The target is ribosome-binding factor A from Bacillus velezensis.

Target sequence: MRANRVGEQMKKELGDIISRKLKDPRIGFLTVTDVRVSGDLQIAKVYISVLGGEKKKEEALKGLEKAKGFIRSEIGSRIRLRKTPELEFEFDESIEYGNRIETLIHELHSDKPSE

Starting minibinder sequence: MSEAERLYIEYKADLEYHERRFSDLSELERALKKKGPAYERDIKNAEKRMRVLRSFMRQYREALRDLEAEIARERAQ

This is the structural model for those sequences.
């Protein structure tokens, strides 16, 4: 329960920090989609979605890694925790078009009977 | 053609593509809701994707407004 609440609060604050406080052009168009905090509150996995190909994803990750200390400091000032979790940035693969959703859309458009 | 004008054309096409993807997901979500609870995970996945796309579309619209202002300033010179 506590880890889930911390995760939701971190997701809100990280979205704001990245969109409003970072001035790194490598970060581009990015959305924080989920934050999962370990039960001992030591690590926070931050899932991101980045528009563009692999080059844009790599650039965004580099910018986030370079800014990690600043981001973690901002989180520490906004959330009352004994120790701010370490941040691990990961791409949210569920947001990329996976075969499942593309298949369902294709079926909707190709096999939709008129009845 | 200026860099701002090139980016405007590119971002406008990107926005239109994402708007079409959002429409496809909205249609899919509606269709899956009619099929019942076997598709609950797919419905939630589509909803999550639509929330993310809405955020990106907002970011594109903001960028396009900024580029429009920049292009107008360039042409006034």
């Amino acid at each position: 329960m506590r880890a889930n609440r911390v995760g939701e609060q971190m997701k809100k604050e990280l979205g704001d920090i990245i969109s409003r406080k970072l001035k790194d052009p490598r970060i581009g168009f990015l959305t924080v989609t989920d934050v999962r905090v370990s039960g001992d509150l030591q690590i926070a996995k931050v899932y991101i979605s980045v528009l563009g190909g692999e080059k844009k994803k790599e650039e965004a990750l580099k910018g986030l890694e370079k800014a990690k200390g600043f981001i973690r400091s901002e989180i520490g000032s906004r959330i009352r925790l004994r120790k701010t979790p370490e941040l691990e940035f990961e791409f949210d693969e569920s947001i990329e078009y996976g075969n499942r959703i593309e298949t369902l859309i294709h079926e909707l458009h190709s096999d939709k009977p008129s009845e | 053609m200026s860099e701002a004008e090139r980016l405007y054309i590119e971002y406008k096409a990107d926005l239109e593509y994402h708007e079409r993807r959002f429409s496809d997901l909205s249609e899919l979500e509606r269709a899956l809701k009619k099929k019942g609870p076997a598709y609950e995970r797919d419905i939630k996945n589509a909803e999550k994707r639509m929330r993310v796309l809405r955020s990106f579309m907002r970011q594109y619209r903001e960028a396009l407004r900024d580029l429009e202002a920049e292009i107008a300033r360039e042409r006034a010179q």

Nothing here was measured in a laboratory: the structures and the effects on binding are all computed predictions.

## Trial 1: R21E, D24P, L28I

What happens when the binder's first helix takes R21E, D24P and L28I together?

The variant scores below the starting design, which remains the parent, the design that receives the next swaps. Binder Arg21 had a salt bridge to target Glu102, Asp24 touched target Ile105, and Leu28 nestled among target Ile101, Leu104, Ile105 and Leu108. The variant cannot be placed reliably on the target. Charge repulsion, a helix-disrupting proline and an altered hydrophobic fit are all plausible causes.

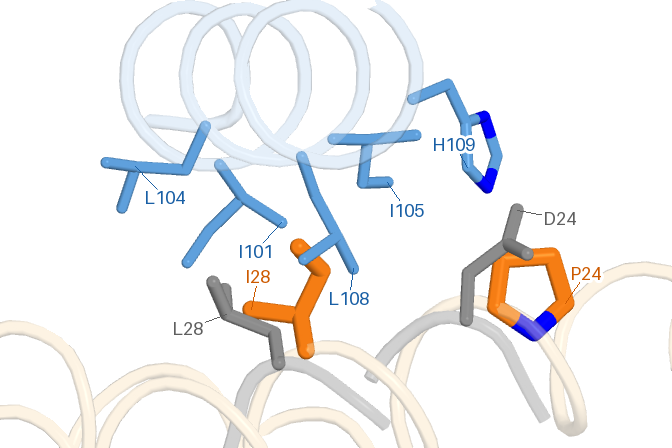
Binder swaps L28I and D24P, with old side chains gray, new ones orange, and target Ile101, Leu104, Ile105, Leu108 and His109 blue. The close-ups each come from a single predicted structure, whose polar contacts are dashed; some don't hold up in repeat predictions, and the text doesn't count them.

## Trial 2: N45Q, R49K

Do the conservative swaps N45Q and R49K in the second helix matter?

Predicted affinity is about the same, and the parent stays. Binder Gln45 touches target Ile101 as asparagine did. Lys49 keeps arginine's hydrogen bond to the target backbone at Ile95 and adds one at Ser94, perhaps offsetting its lost packing against Ile95.

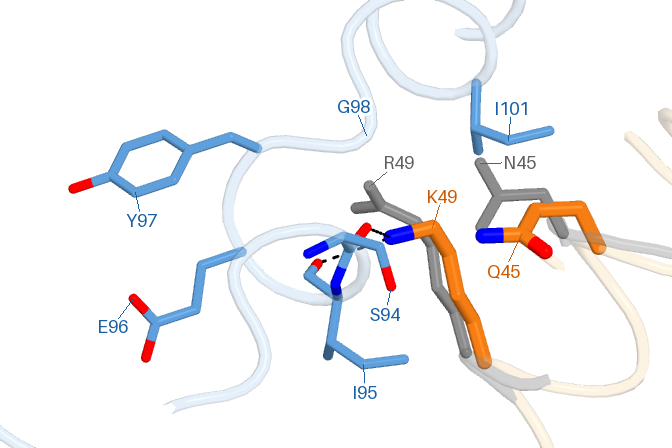
R49K and N45Q beside target Ser94, Ile95 and Ile101.

## Trial 3: Y60D

How does Y60D, farther along the second helix, fare?

It is predicted to bind far worse and is dropped. Binder Tyr60 lay against target Phe29 and Leu51, while the aspartate variant has no dependable modelled position. A short, charged side chain probably covers this hydrophobic patch poorly and is costly to bury.

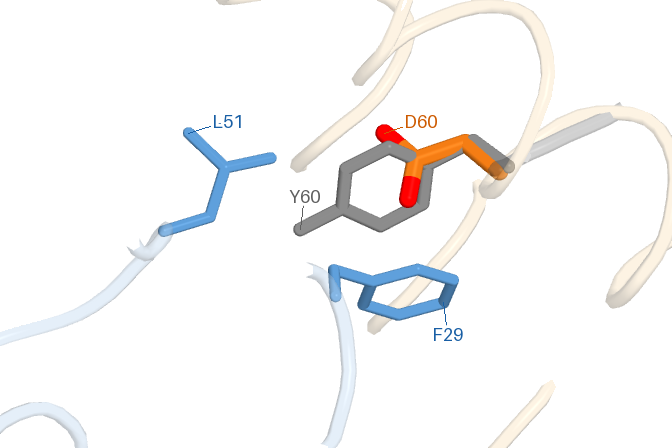
Y60D laid onto the earlier design's pose, with target Phe29 and Leu51.

## Trial 4: R49H

What does R49H do?

It scores about level with the parent and is not kept. Histidine retains the hydrogen bond to the backbone of target Ile95 but loses contact with target Ile101, suggesting that arginine's reach is dispensable.

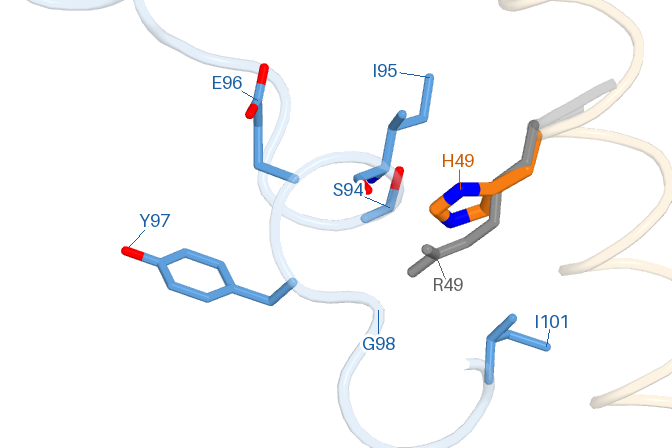
R49H with target Ser94, Ile95, Gly98 and Ile101.

## Trial 5: Y11F, R21H, D24N

How do Y11F, R21H and D24N in the first helix compare with the parent?

The variant is expected to bind about as well, so the parent stands. Binder Phe11 meets target Phe29 as tyrosine did. His21 gives up the salt bridge and only grazes target Glu102 and Ile105, while Asn24 keeps target Ile105 and adds His109. Either that bridge matters little or the other swaps compensate.

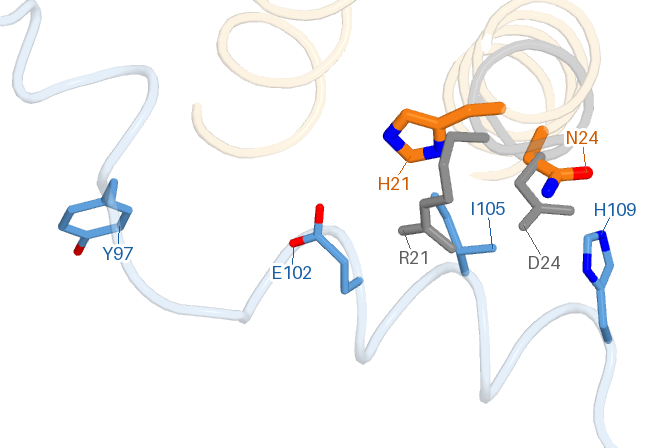
D24N and R21H near target Glu102, Ile105 and His109.

## Trial 6: Q59R

What follows from Q59R in the second helix?

Predicted affinity falls, and the swap is discarded. Binder Gln59 rested against target Phe29. A longer, charged side chain may fit badly there, but the variant's placement is too uncertain to show why.

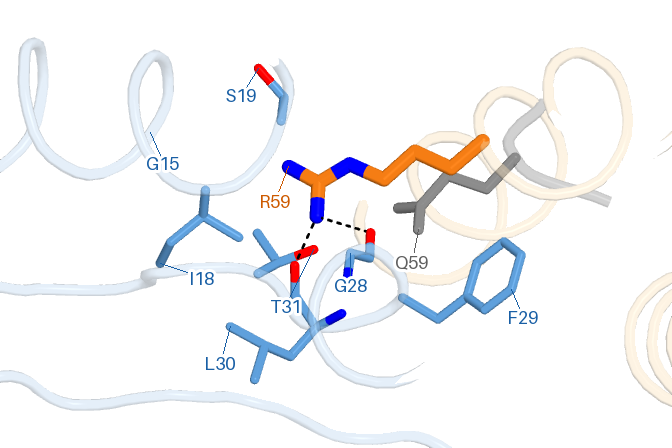
Q59R with target Gly28, Phe29, Leu30 and Thr31.

## Trial 7: Y60L

What if binder position 60 takes leucine, in Y60L?

This design is predicted to bind better and becomes the parent. Leu60 contacts target Phe29 and Leu51 just as tyrosine did, so the partners alone do not explain the gain. Taken with Y60D, the result suggests that this patch prefers a wholly nonpolar side chain.

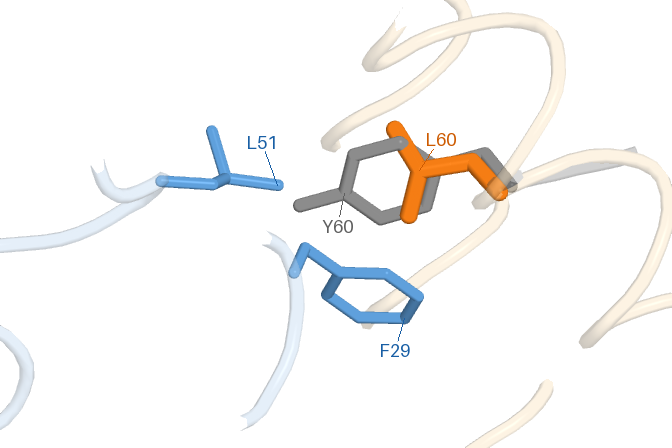
Y60L beside target Phe29 and Leu51.

## Trial 8: D42Y

How does D42Y, early in the second helix, turn out?

It scores below the parent and is set aside. Binder Asp42 touched target Arg100 and Leu104 and formed a salt bridge with the arginine. Tyrosine touches both and adds target Ile101, but cannot pair charges, which likely outweighs the extra packing. Binder Arg49 also trades its hydrogen bond to target Ile95 for a salt bridge with Glu102.

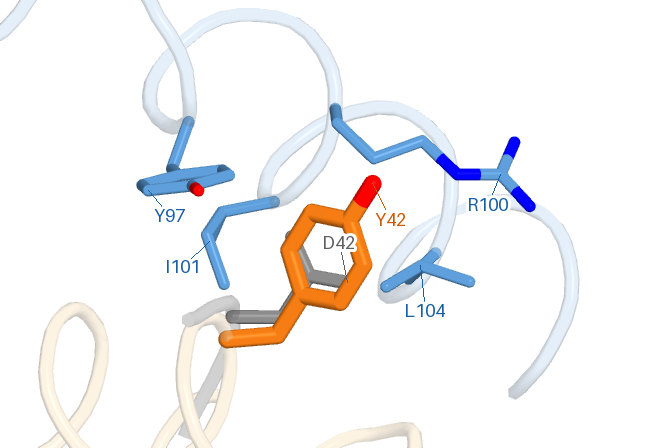
D42Y with target Arg100, Ile101 and Leu104.

## Trial 9: R49M

What comes of removing a positive charge with R49M?

Predicted affinity hardly moves, and the parent is retained. Methionine stays against target Ile101 but loses both the hydrogen bond and the packing with target Ile95. Binder Asn45 and Phe56 also slip away from target Ile101 and Thr31, respectively. Position 49 again looks tolerant.

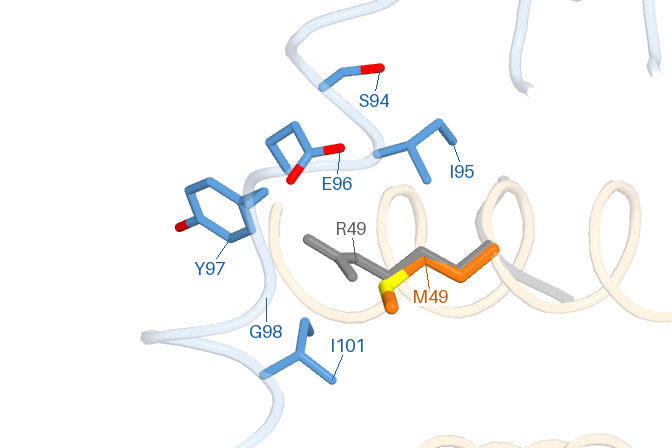
R49M near target Ile95, Gly98 and Ile101.

## Trial 10: K44A

Does K44A in the second helix make a difference?

It scores about the same as the parent and is not adopted. Neither lysine nor alanine makes lasting contact with the target here, which fits the result.

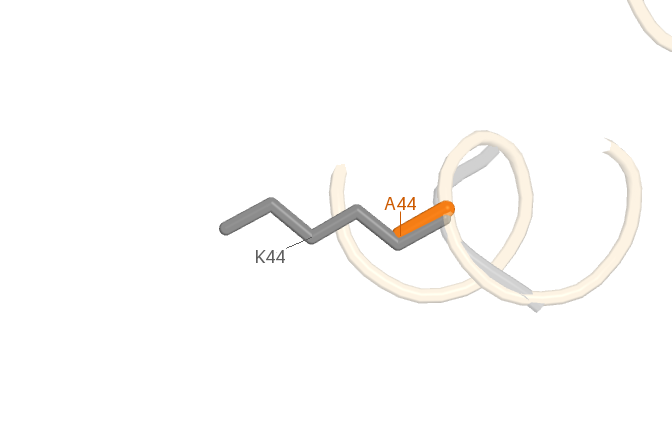
K44A, with no target residue near enough to draw.

## Trial 11: H18Q, N45Q, E47Q

What is the effect of introducing glutamines across both helices with H18Q, N45Q and E47Q?

Predicted affinity rises, and all three swaps enter the parent. Binder Gln18 touches target Leu51 and Gln45 touches target Ile101, as their predecessors did, while position 47 has no persistent partner either way. Binder Arg49 loses its hydrogen bond to target Ile95. These contacts do not explain the gain, and no single swap can be credited.

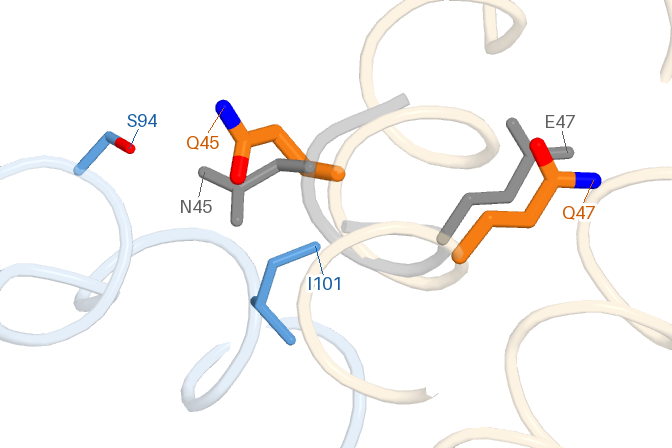
N45Q and E47Q with target Ser94 and Ile101.

## Trial 12: R49M

How does R49M behave in this new parent?

It is predicted to bind about equally well, so arginine stays. Here binder Arg49 had a hydrogen bond to the backbone of target Gly98 and a salt bridge with Glu102; methionine keeps only the contact with target Ile101. Binder Arg21 also loses its bridge to Glu102, while binder Gln45 gains a hydrogen bond to the backbone of target Ser94. Charge pairing with Glu102 appears inessential.

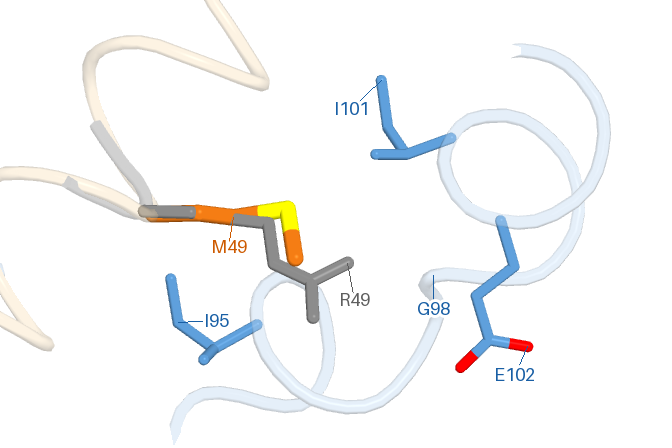
R49M beside target Ile95, Gly98, Ile101 and Glu102.

## Trial 13: D24T, D42M

What happens when two aspartates are replaced, through D24T and D42M?

The result is expected to be a weaker binder and is dropped. Binder Thr24 keeps target Ile105 and His109 and gains a hydrogen bond to the histidine. Met42 still touches target Arg100 and Leu104, but without the salt bridge. That loss echoes D42Y and is a likely cause, though not an isolated one: binder Glu27 also loses its contacts with target Leu108 and His109, and binder Arg21 its bridge to target Glu102.

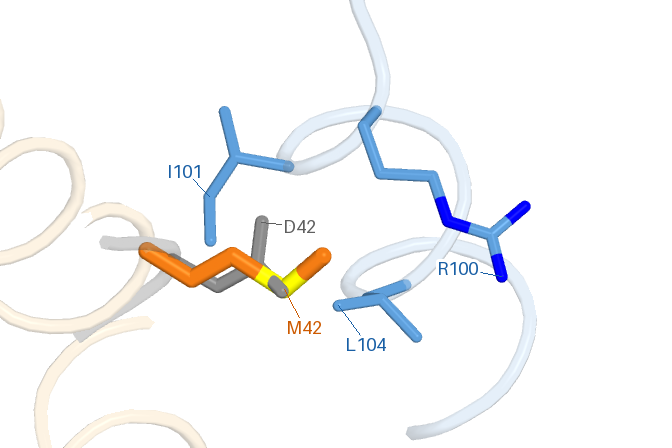
D42M with target Arg100, Ile101 and Leu104.

## Trial 14: D24E

Does lengthening an acidic side chain with D24E change anything?

Predicted affinity holds roughly steady, and the parent stays. Glutamate lies against target Ile105 and His109 as aspartate did, so the extra length seems to add little. Binder Arg49 regains its hydrogen bond to target Ile95, without evident benefit.

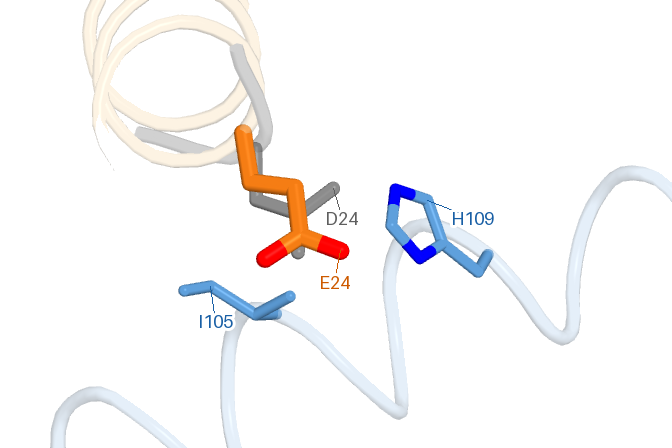
D24E beside target Ile105 and His109.

## Trial 15: F56I

How does F56I, one hydrophobic residue for another in the second helix, perform?

It is predicted to bind worse, so phenylalanine remains. Binder Phe56 spanned target Phe29, Leu30, Thr31, Ser49, Val50 and Leu51. Isoleucine no longer reaches Thr31, Ser49 or Val50, suggesting that this site needs the ring's breadth. A new hydrogen bond from binder Gln45 to target Ser94 does not make up the difference.

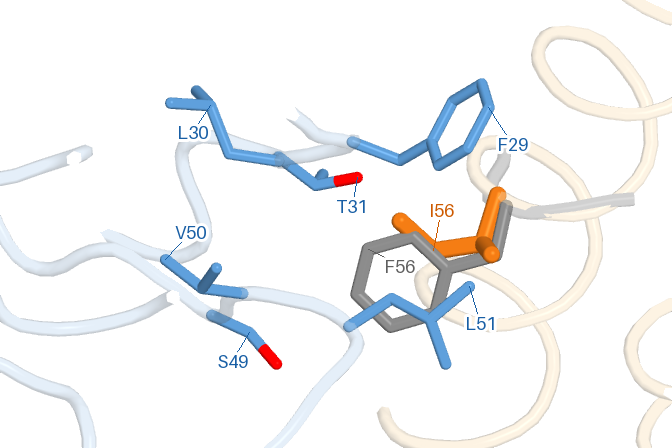
F56I among target Phe29, Leu30, Thr31, Ser49, Val50 and Leu51.

## Trial 16: Y17S, K44A

What results from shortening a side chain in each helix with Y17S and K44A?

The variant scores above the parent, and both swaps are kept. Neither position holds a consistent contact with the target, before or after. Elsewhere, binder Gln45 gains a hydrogen bond to the backbone of target Ser94, and binder Ala31 loses touch with target Leu108. The effect is presumably indirect. K44A alone was neutral in an earlier parent, which points to Y17S or the combination without settling it.

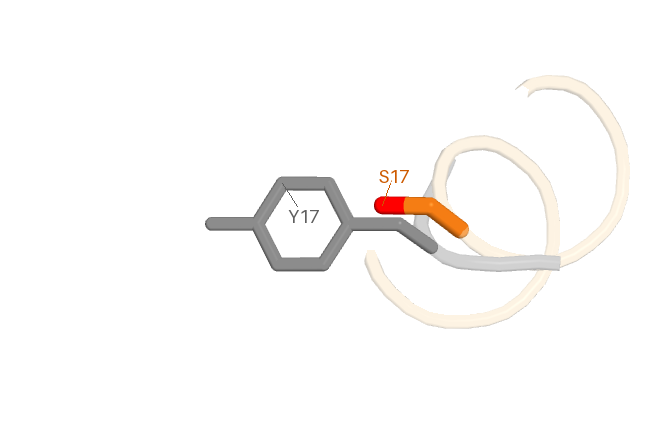
Y17S, with no target residue near enough to draw.

## The resulting design

The best design comes from trial 16. It carries Y17S, H18Q, K44A, N45Q, E47Q and Y60L, and is predicted to bind far better than the start, with a confidently modelled interface.

Final sequence: MSEAERLYIEYKADLESQERRFSDLSELERALKKKGPAYERDIAQAQKRMRVLRSFMRQLREALRDLEAEIARERAQ

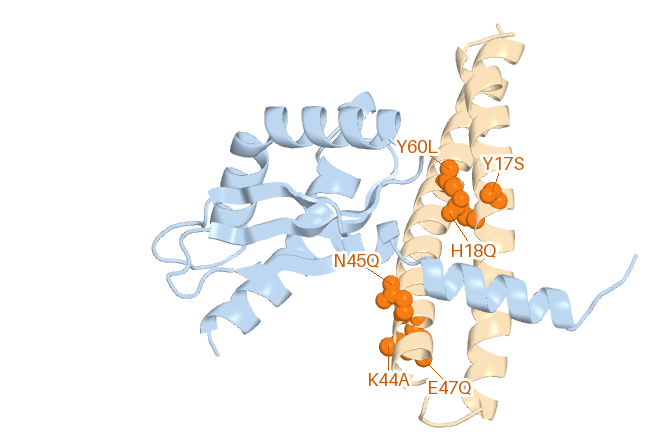
The whole final complex, with the target pale blue, the binder pale orange and side chains that differ from the start as orange spheres.

The predictions favor hydrophobic cover for the target patch around Phe29 and Leu51: a broad aromatic ring at binder position 56 and leucine at 60, with glutamine preferred to arginine at 59. They also favor aspartate at binder position 42, probably for its salt bridge with target Arg100. Binder Leu28 covers the target's nonpolar helix face from Ile101 to Leu108, and binder Lys48 pairs with target Asp92, though neither was tested alone.

Binder position 49 accepts varied side chains, and 24 tolerates similar polar ones. Positions outside the interface are also worth varying. The predictions argue against a negative charge at 60, a smaller side chain at 56 and loss of the acid at 42, and, less certainly, against a proline within the first helix or an acid facing target Glu102.